# Designing an antibody against a nuclear transport factor 2 family protein

An aspartate in a surface loop is the most distinctive residue of this site, where the starting antibody meets it with side chains from both variable domains. The target is a nuclear transport factor 2 family protein from an Acidimicrobiia bacterium, and the binder is an antibody Fv.

Target sequence: MTTAERPITESRIREFFDACNAGDVDAIASFFTHDAVYYGSLGPDDDGTAYRGVDEVRAGMAAFLGNYRDAHYSDVSVHVLGDRGFATWTFSGVPPSGEPFRYRGVDILEFAGNLIKKKDAFRKERTEPTGR

Starting design: VH: EVQLQQSGPVLVKPGASVKISCKASGYTFTEYFMHWVRQSNGKSLEWIGRIDTYDGWASYKHNFKDKASLTVDKSSSTAYMELHSLTSEDSAVYYCARSSLDYWGQGTTLTVSS VL: QAVVTQESALTTSPGETVTLTCRSSTGAVTTANGANWVQEKPDHLFTGLIAGTSYRVPGVPARFSGSLIGDKAALTITGAQTEDEAIYFCALYYSNLWVFGGGTKLTVL

Co-folded model of the target and the binder:
């Protein structure tokens, strides 16, 4: 069975979040199919900013993580149902403004084998500072 | 006001381990990472690692992965760094600093002497 | 293996404007890198001045400002004061780790 034919596992998706937490853009990209799509949780369109194909997905993930110092996904909960799944998480980071923030979010996922074909990201937007 | 109060100076022999504490007050402890930095010979700063105080996830500069272990106690708003297998080259002043390196502890002098 | 380079020493006078720089061995400094600027005064007193590229930490005097100039990060002190005599470190962020520069000793005569 080739890597693309193996079923995705929850453990495999946790490895993806470990790569995000390491800031390893090459490792992050290796979790996606060549024709993958990533819909950012922000952007001007109904689907946010869309990144199409693994090269754009790499750039989009790098741009997202590069906006923050000390970027960290915590409380990661992964659920896989065949070729679909989702991951809920808490994301924390320090933007250029220097004020740390933390928000919850979800990725709605589609898979081809053990690779991510679609990552559709949503966040809970916080309108007021935490504990302030 | 934000304060980071570190444990007092430590004198130990080579091969020992020590645990340095950093007690935080004046802010919500779990909203900020804690960083650890050392200063050797009163000059250069060396980043050791950081810990997410929310869940205890820590990451380290490569050369400190086997030297340092970071932990937190959320109930006491205290971060800890344990240093292992000490040598004289580990003699330095060690600091905690919260993210984004805005408030620093007063430092803990570690002397490793035979 | 990034190396962060700062001037070793600078001298200025009260009332003058002085700019300290912070260079990355990996290329141009961007907002993804910082810089964070930290002041060390006597008795190992460390205080954060600038977070991110230009965000002044609350309570820091307005004469301190951060920016990117060319391919470097910069800390500018507009109207230096005698109490600004200190060592200034920059820290740059590289994906998942921080690297400090060697520090600039600022003398105010």
């Amino acid at each position: 069975m080739t890597t693309a034919e193996r079923p995705i596992t929850e453990s495999r998706i946790r490895e993806f979040f470990d790569a995000c937490n390491a800031g390893d853009v090459d490792a992050i990209a290796s979790f996606f199919t060549h024709d993958a799509v990533y819909y950012g949780s922000l952007g001007p369109d109904d689907d946010g900013t869309a990144y199409r194909g693994v090269d754009e997905v790499r750039a989009g993930m790098a741009a997202f993580l590069g906006n923050y110092r000390d970027a960290h996904y915590s409380d990661v909960s992964v659920h896989v149902l065949g070729d679909r799944g989702f991951a809920t998480w808490t994301f924390s980071g320090v933007p250029p403004s220097g004020e740390p923030f933390r928000y919850r979010g979800v990725d709605i996922l589609e898979f081809a084998g053990n690779l991510i074909k679609k990552k559709d990201a949503f966040r809970k937007e916080r309108t007021e500072p935490t504990g302030r | 006001e934000v304060q980071l109060q570190q444990s007092g100076p430590v004198l130990v022999k080579p091969g020992a381990s020590v645990k340095i504490s950093c007690k935080a007050s004046g802010y919500t402890f779990t909203e900020y990472f804690m960083h650890w930095v050392r200063q050797s010979n009163g000059k250069s700063l060396e980043w050791i690692g950081r810990i997410d105080t929310y869940d205890g996830w820590a990451s380290y500069k490569h050369n400190f992965k086997d030297k340092a272990s970071l932990t937190v106690d959320k109930s006491s708003s205290t971060a800890y760094m344990e240093l292992h297998s000490l040598t004289s080259e580990d003699s330095a002043v060690y600091y905690c600093a919260r993210s984004s390196l805005d408030y620093w502890g007063q430092g803990t002098t570690l002397t490793v002497s035979s | 293996q990034a190396v962060v380079t700062q001037e070793s020493a600078l001298t200025t006078s009260p009332g003058e404007t002085v700019t300290l720089t912070c260079r990355s061995s990996t290329g141009a400094v961007t907002t993804a890198n910082g810089a964070n600027w930290v002041q060390e005064k006597p008795d190992h007193l460390f205080t954060g001045l600038i977070a991110g590229t230009s965000y002044r930490v609350p309570g820091v005097p307005a004469r301190f400002s951060g920016s990117l100039i060319g391919d470097k990060a910069a800390l500018t002190i507009t109207g230096a004061q005698t109490e600004d005599e200190a060592i200034y470190f920059c820290a740059l962020y590289y994906s998942n780790l921080w690297v400090f520069g060697g520090g600039t000793k600022l003398t105010v005569l």

Every structure here, and every verdict on whether binding improves, declines or holds steady, is computed rather than measured. Numbering runs sequentially along each chain, without an antibody scheme. Antibody residues are marked heavy-chain or light-chain. Each candidate is made from the running best, initially the starting design, and its mutations are kept only if it ranks higher.

1. Heavy-chain Glu31 to Phe replaces an acid in CDR-H1 that only grazes target Pro100. The candidate underperforms badly in silico. It has no reliably placed complex, and the glutamate's sparse contacts do not explain the drop.

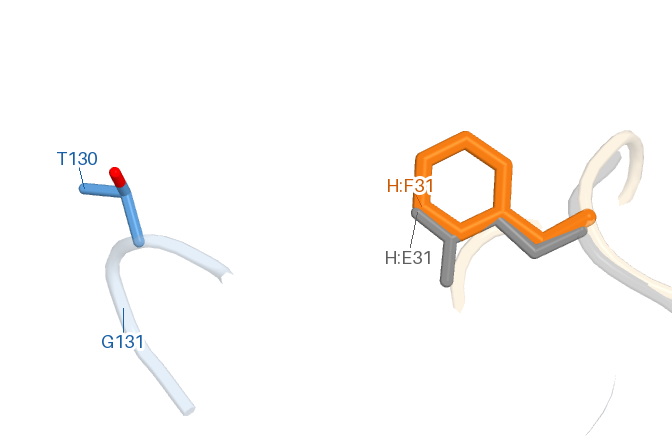
Heavy-chain Glu31 to Phe near target Thr130 and Gly131, with the old side chain gray, the new one orange and target residues blue. Here and below, any dashes link polar atoms that lie close in one sampled model; only those that persist from model to model count as bonds in the text.

2. Light-chain Tyr55 to Phe removes the hydroxyl from a CDR-L2 ring resting against target Ser97 and Gly98. This small change is predicted to weaken binding greatly. The new contacts are uncertain, but the hydroxyl may suit the exposed polar groups of this target loop.

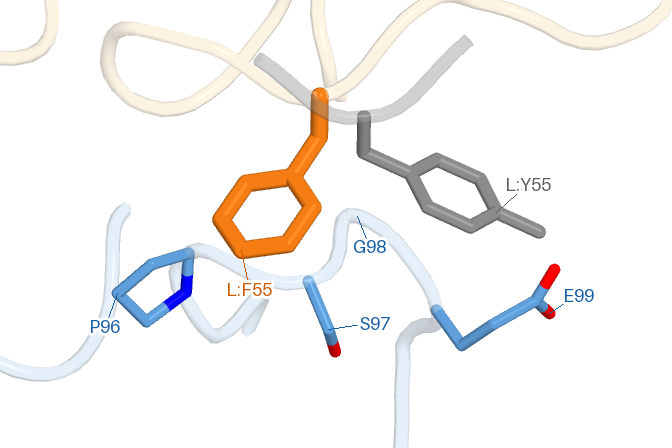
Light-chain Tyr55 to Phe beside target Pro96, Ser97, Gly98 and Glu99.

3. Light-chain Tyr55 to Thr trades the same ring, lying on target Ser97 and Gly98, for a short side chain with a hydroxyl. The candidate ranks lower than the running best. No dependable pose emerges, though threonine plausibly lacks the reach to cover the loop as tyrosine does.

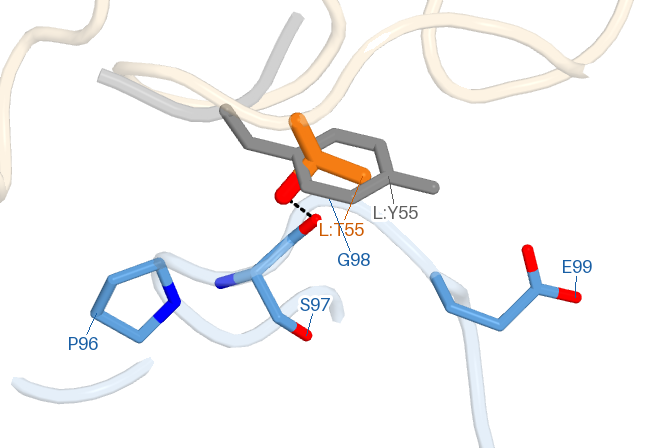
Light-chain Tyr55 to Thr with the target loop from Pro96 to Glu99.

4. Heavy-chain Trp57 to Glu puts an acid in CDR-H2 where an indole lies against target Asn21 and His72. The predicted effect is strongly negative. The antibody's placement becomes doubtful, probably because a flexible, charged side chain cannot replace that broad, flat surface.

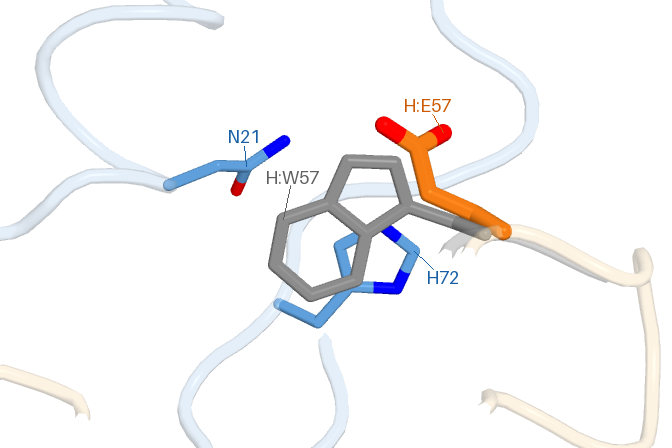
Heavy-chain Trp57 to Glu, overlaid on the earlier pose near target Asn21 and His72.

5. Heavy-chain Asp52 to Glu lengthens a CDR-H2 acid that touches and hydrogen-bonds to target His72 and forms a salt bridge with target Arg102. It comes out far behind in the prediction, with no trustworthy geometry. Since the charge is unchanged, the extra length is the likely problem.

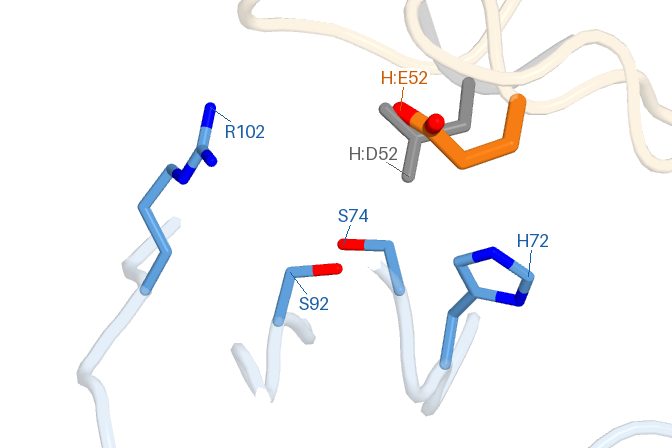
Heavy-chain Asp52 to Glu among target His72, Ser74, Ser92 and Arg102.

6. Light-chain Tyr93 to Arg changes a CDR-L3 residue that leans on target Arg69 and hydrogen-bonds to the backbone of target Asp70, the loop aspartate. The candidate ranks far lower. Its contacts cannot be read with confidence, but exchanging a ring for a positive charge beside Arg69 could both cost packing and add repulsion.

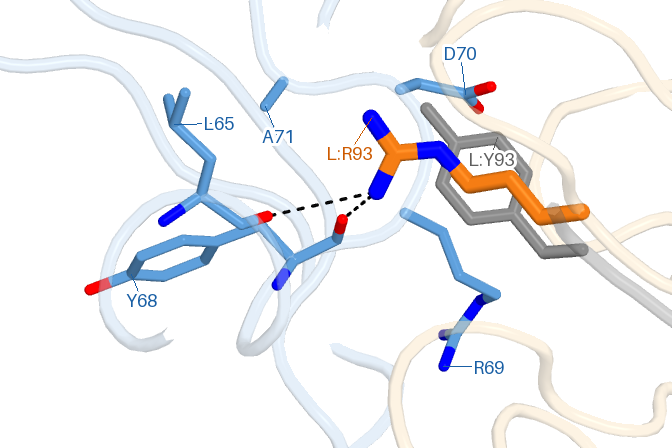
Light-chain Tyr93 to Arg near target Tyr68, Arg69 and Asp70.

7. Light-chain Tyr55 to Asn offers target Ser97 and Gly98 a small amide in place of the ring. Binding is predicted to weaken sharply, and the pose is unresolved. Together, the substitutions here suggest that ring and hydroxyl both matter, and that polarity alone is insufficient.

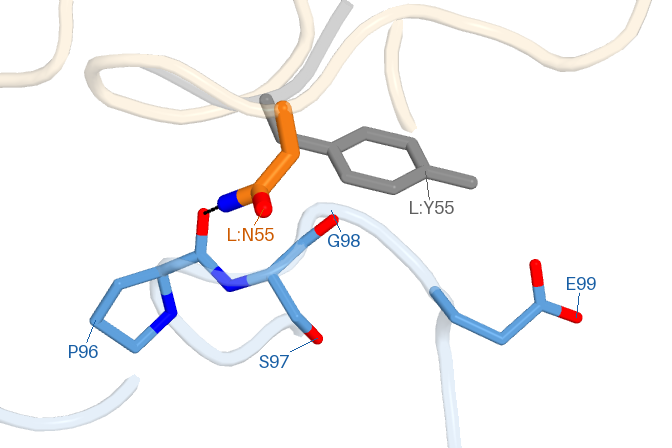
Light-chain Tyr55 to Asn alongside target Pro96 through Glu99.

8. Heavy-chain Ser99 to Gly removes a CDR-H3 side chain in faint contact with target Asp70, Val94 and Pro100. The predicted effect is negative. Without a firm pose the reason is tentative: glycine may loosen the loop, and it gives up a hydroxyl near Asp70.

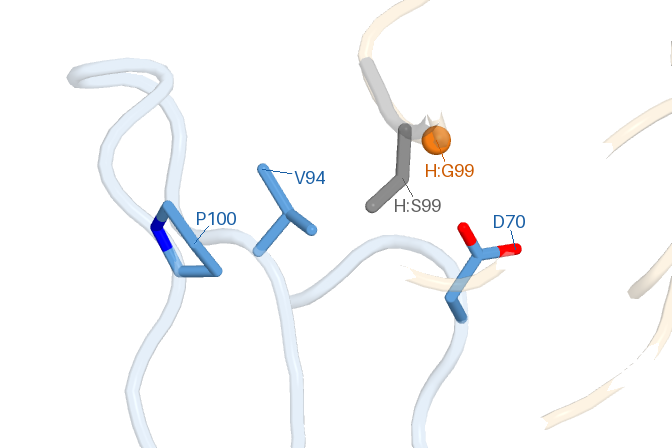
Heavy-chain Ser99 to Gly near target Asp70, Val94 and Pro100.

9. Light-chain Asn96 to Phe replaces a CDR-L3 amide that sits against target Ala22 and hydrogen-bonds to its backbone. The candidate underperforms in silico by a wide margin and has no settled interface. Phenylalanine's side chain cannot make that bond, and its bulk may crowd the target helix.

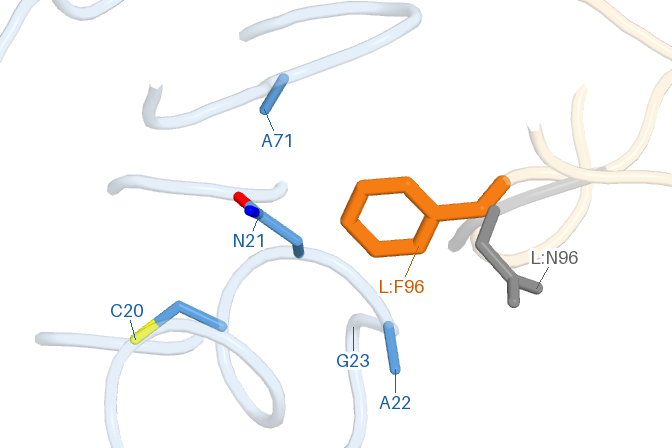
Light-chain Asn96 to Phe beside target Asn21, Ala22 and Gly23.

10. Heavy-chain Ser99 to Arg introduces a long, positive side chain where serine skims target Asp70, Val94 and Pro100. It ranks far below the running best, and its placement is unreliable. Despite the opposite charge on Asp70, there may simply be too little room.

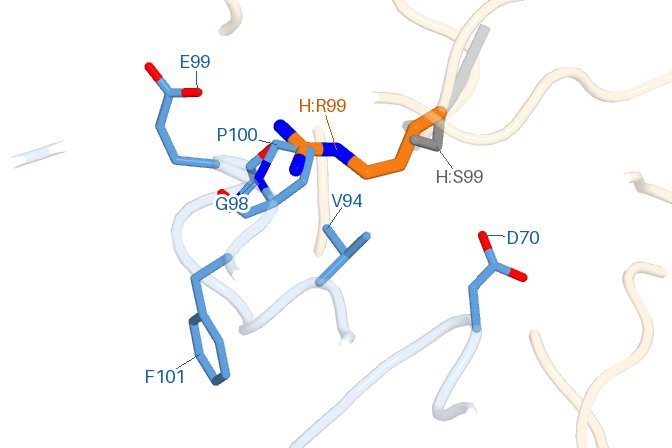
Heavy-chain Ser99 to Arg, overlaid on the earlier pose near target Asp70, Val94 and Pro100.

11. Heavy-chain Asp52 to Ser comes together with light-chain Thr31 to Asp. The old aspartate engages target His72 and Arg102, while the threonine, in CDR-L1, hydrogen-bonds through its backbone to target Arg69. The pair comes out far ahead in the prediction and becomes the running best. The new serine only brushes His72, and the new aspartate hardly meets Arg69. Elsewhere, heavy-chain Asp55 now touches and hydrogen-bonds to His72, and heavy-chain Ser99 bonds to target Asp70. Heavy-chain Ser100 and light-chain Tyr93 lose their bonds to the target backbone. The smaller serine may let CDR-H2 resettle, and the added acid may complement Arg69, but neither mutation can be credited alone.

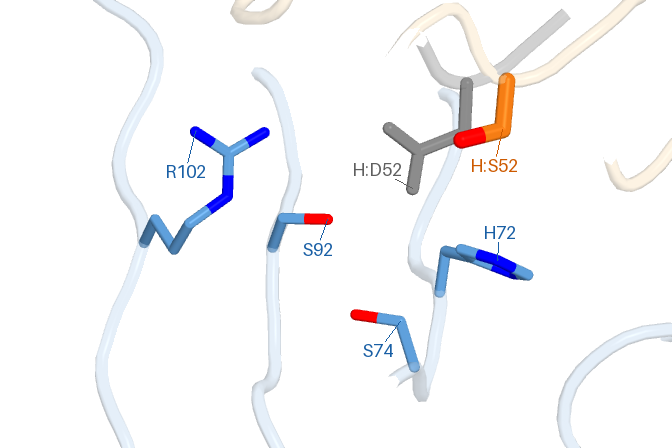
Heavy-chain Asp52 to Ser among target His72, Ser74, Ser92 and Arg102.

12. Heavy-chain Arg50 to Asn alters the CDR-H2 residue that forms a salt bridge with target Asp70. The mutation is predicted to weaken binding severely, and no clear pose remains. A short, neutral amide presumably offers neither the reach nor the charge to pair with that aspartate.

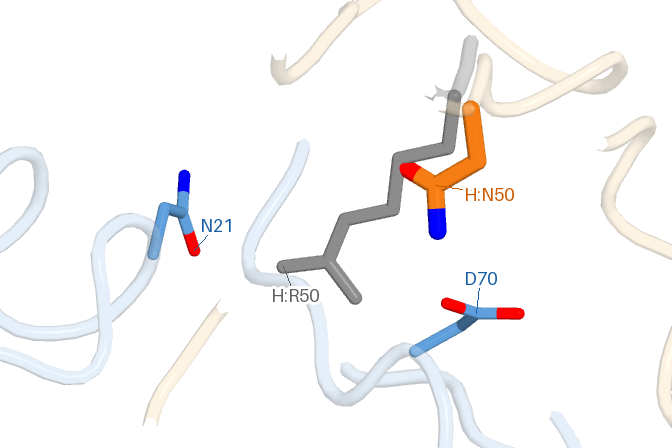
Heavy-chain Arg50 to Asn, overlaid on the earlier pose near target Asn21 and Asp70.

13. Heavy-chain Tyr32 to Gln swaps out a CDR-H1 ring that rests on target Pro100. This candidate outperforms the running best in silico and takes its place. Glutamine still lies against Pro100, while the backbone of heavy-chain Thr30 loses its hydrogen bond to target Arg102. The ring appears dispensable, but these contacts do not explain the gain.

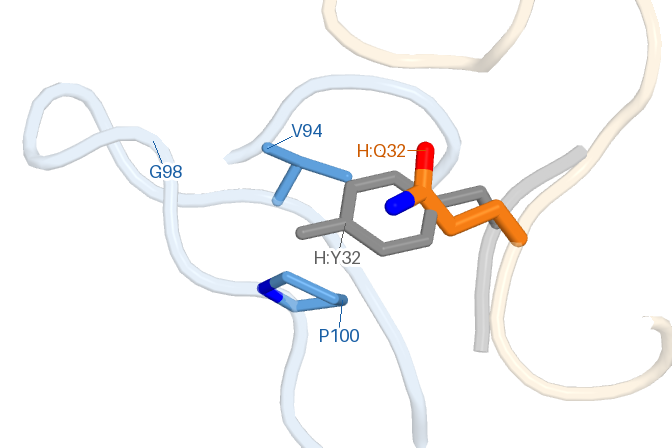
Heavy-chain Tyr32 to Gln near target Val94, Gly98 and Pro100.

14. Light-chain Ala32 to Leu enlarges a CDR-L1 residue whose backbone now hydrogen-bonds to target Arg69. The prediction is about level, so alanine stays. Leucine meets target Gly66 instead of making that bond, heavy-chain Thr30 regains its bond to target Arg102, and heavy-chain Asp55 loses its packing against target His72. These shifts may roughly cancel.

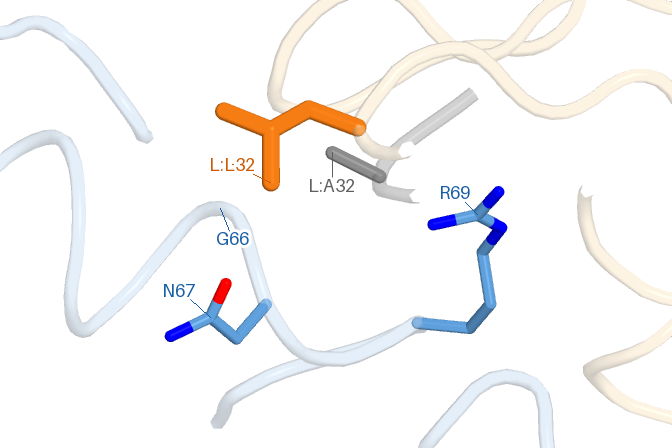
Light-chain Ala32 to Leu beside target Gly66, Asn67 and Arg69.

15. Heavy-chain Asp55 to His and heavy-chain Trp57 to Ala change CDR-H2 together. The aspartate hydrogen-bonds to target His72 and touches it and Ser74, while the tryptophan covers target Asn21, Ala22 and His72. The candidate ranks much lower, with no credible pose. Losing polar and aromatic contacts around His72 is a likely cause, though each mutation's share is unknown.

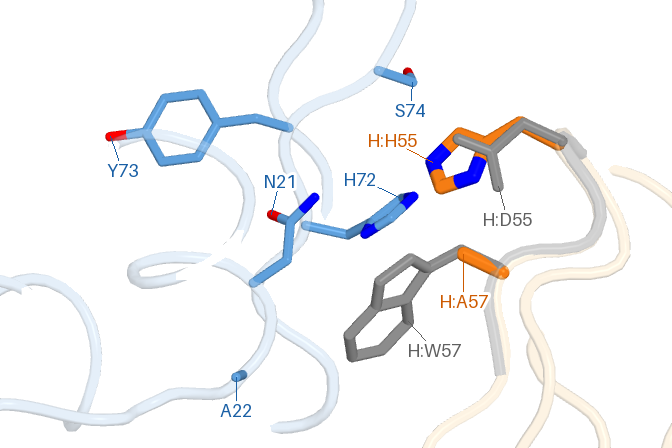
Heavy-chain Asp55 to His and Trp57 to Ala, overlaid on the earlier pose near target Asn21, Ala22, His72 and Ser74.

16. Heavy-chain Glu31 to Phe returns, with the glutamate now lightly touching target Pro100 and Arg102. The predicted effect is positive, and the mutation is kept. The ring settles against target Pro100, Arg102 and Thr130, and heavy-chain Thr30 bonds to Arg102 through both backbone and side chain. Proline and arginine offer good surfaces for an aromatic ring. Since the same mutation fares poorly in the starting design, the intervening changes probably make this fit possible.

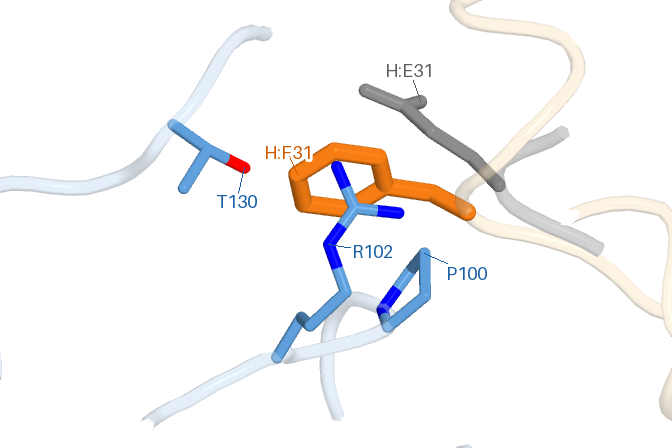
Heavy-chain Glu31 to Phe with target Pro100, Arg102 and Thr130.

Candidate 16 is the overall best, ranking far higher than the start with a confidently predicted interface. It carries heavy-chain Glu31 to Phe, Tyr32 to Gln and Asp52 to Ser, plus light-chain Thr31 to Asp.

Final design: VH: EVQLQQSGPVLVKPGASVKISCKASGYTFTFQFMHWVRQSNGKSLEWIGRISTYDGWASYKHNFKDKASLTVDKSSSTAYMELHSLTSEDSAVYYCARSSLDYWGQGTTLTVSS VL: QAVVTQESALTTSPGETVTLTCRSSTGAVTDANGANWVQEKPDHLFTGLIAGTSYRVPGVPARFSGSLIGDKAALTITGAQTEDEAIYFCALYYSNLWVFGGGTKLTVL

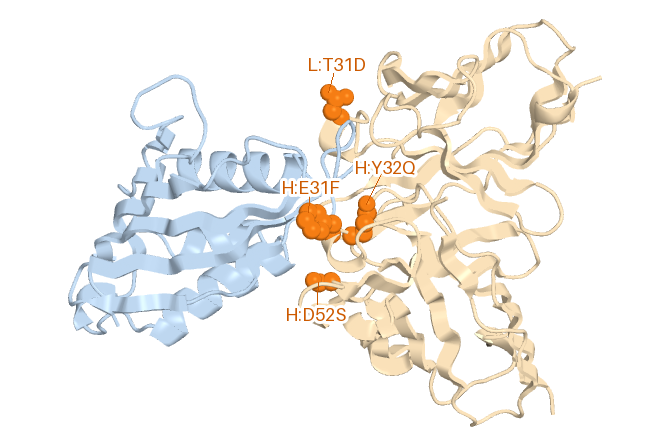
The final complex, with the target pale blue, the antibody pale orange and side chains that differ from the start as orange spheres.

For this target, the predictions favor polar partners around Asp70: a positive charge from heavy-chain Arg50, with hydrogen bonds from heavy-chain His35 and Ser99. At target His72, they favor the rings of heavy-chain Phe33 and Trp57 and the acid of heavy-chain Asp55. Heavy-chain Tyr54 and, in the final background, Phe31 supply aromatic surfaces for target Arg102, while heavy-chain Gln32 suits target Pro100. Light-chain Tyr93 and Trp98 flank target Arg69, light-chain Asn96 offers an amide to the backbone of target Ala22, and light-chain Tyr55 brings both ring and hydroxyl to the loop around target Ser97.

The predictions also favor a small serine at heavy-chain 52 when paired with an acid at light-chain 31. They argue against longer side chains at heavy-chain 52 and 99, glycine at heavy-chain 99, a positive charge at light-chain 93, a bulky ring at light-chain 96, and giving up heavy-chain Arg50, heavy-chain Trp57 or light-chain Tyr55.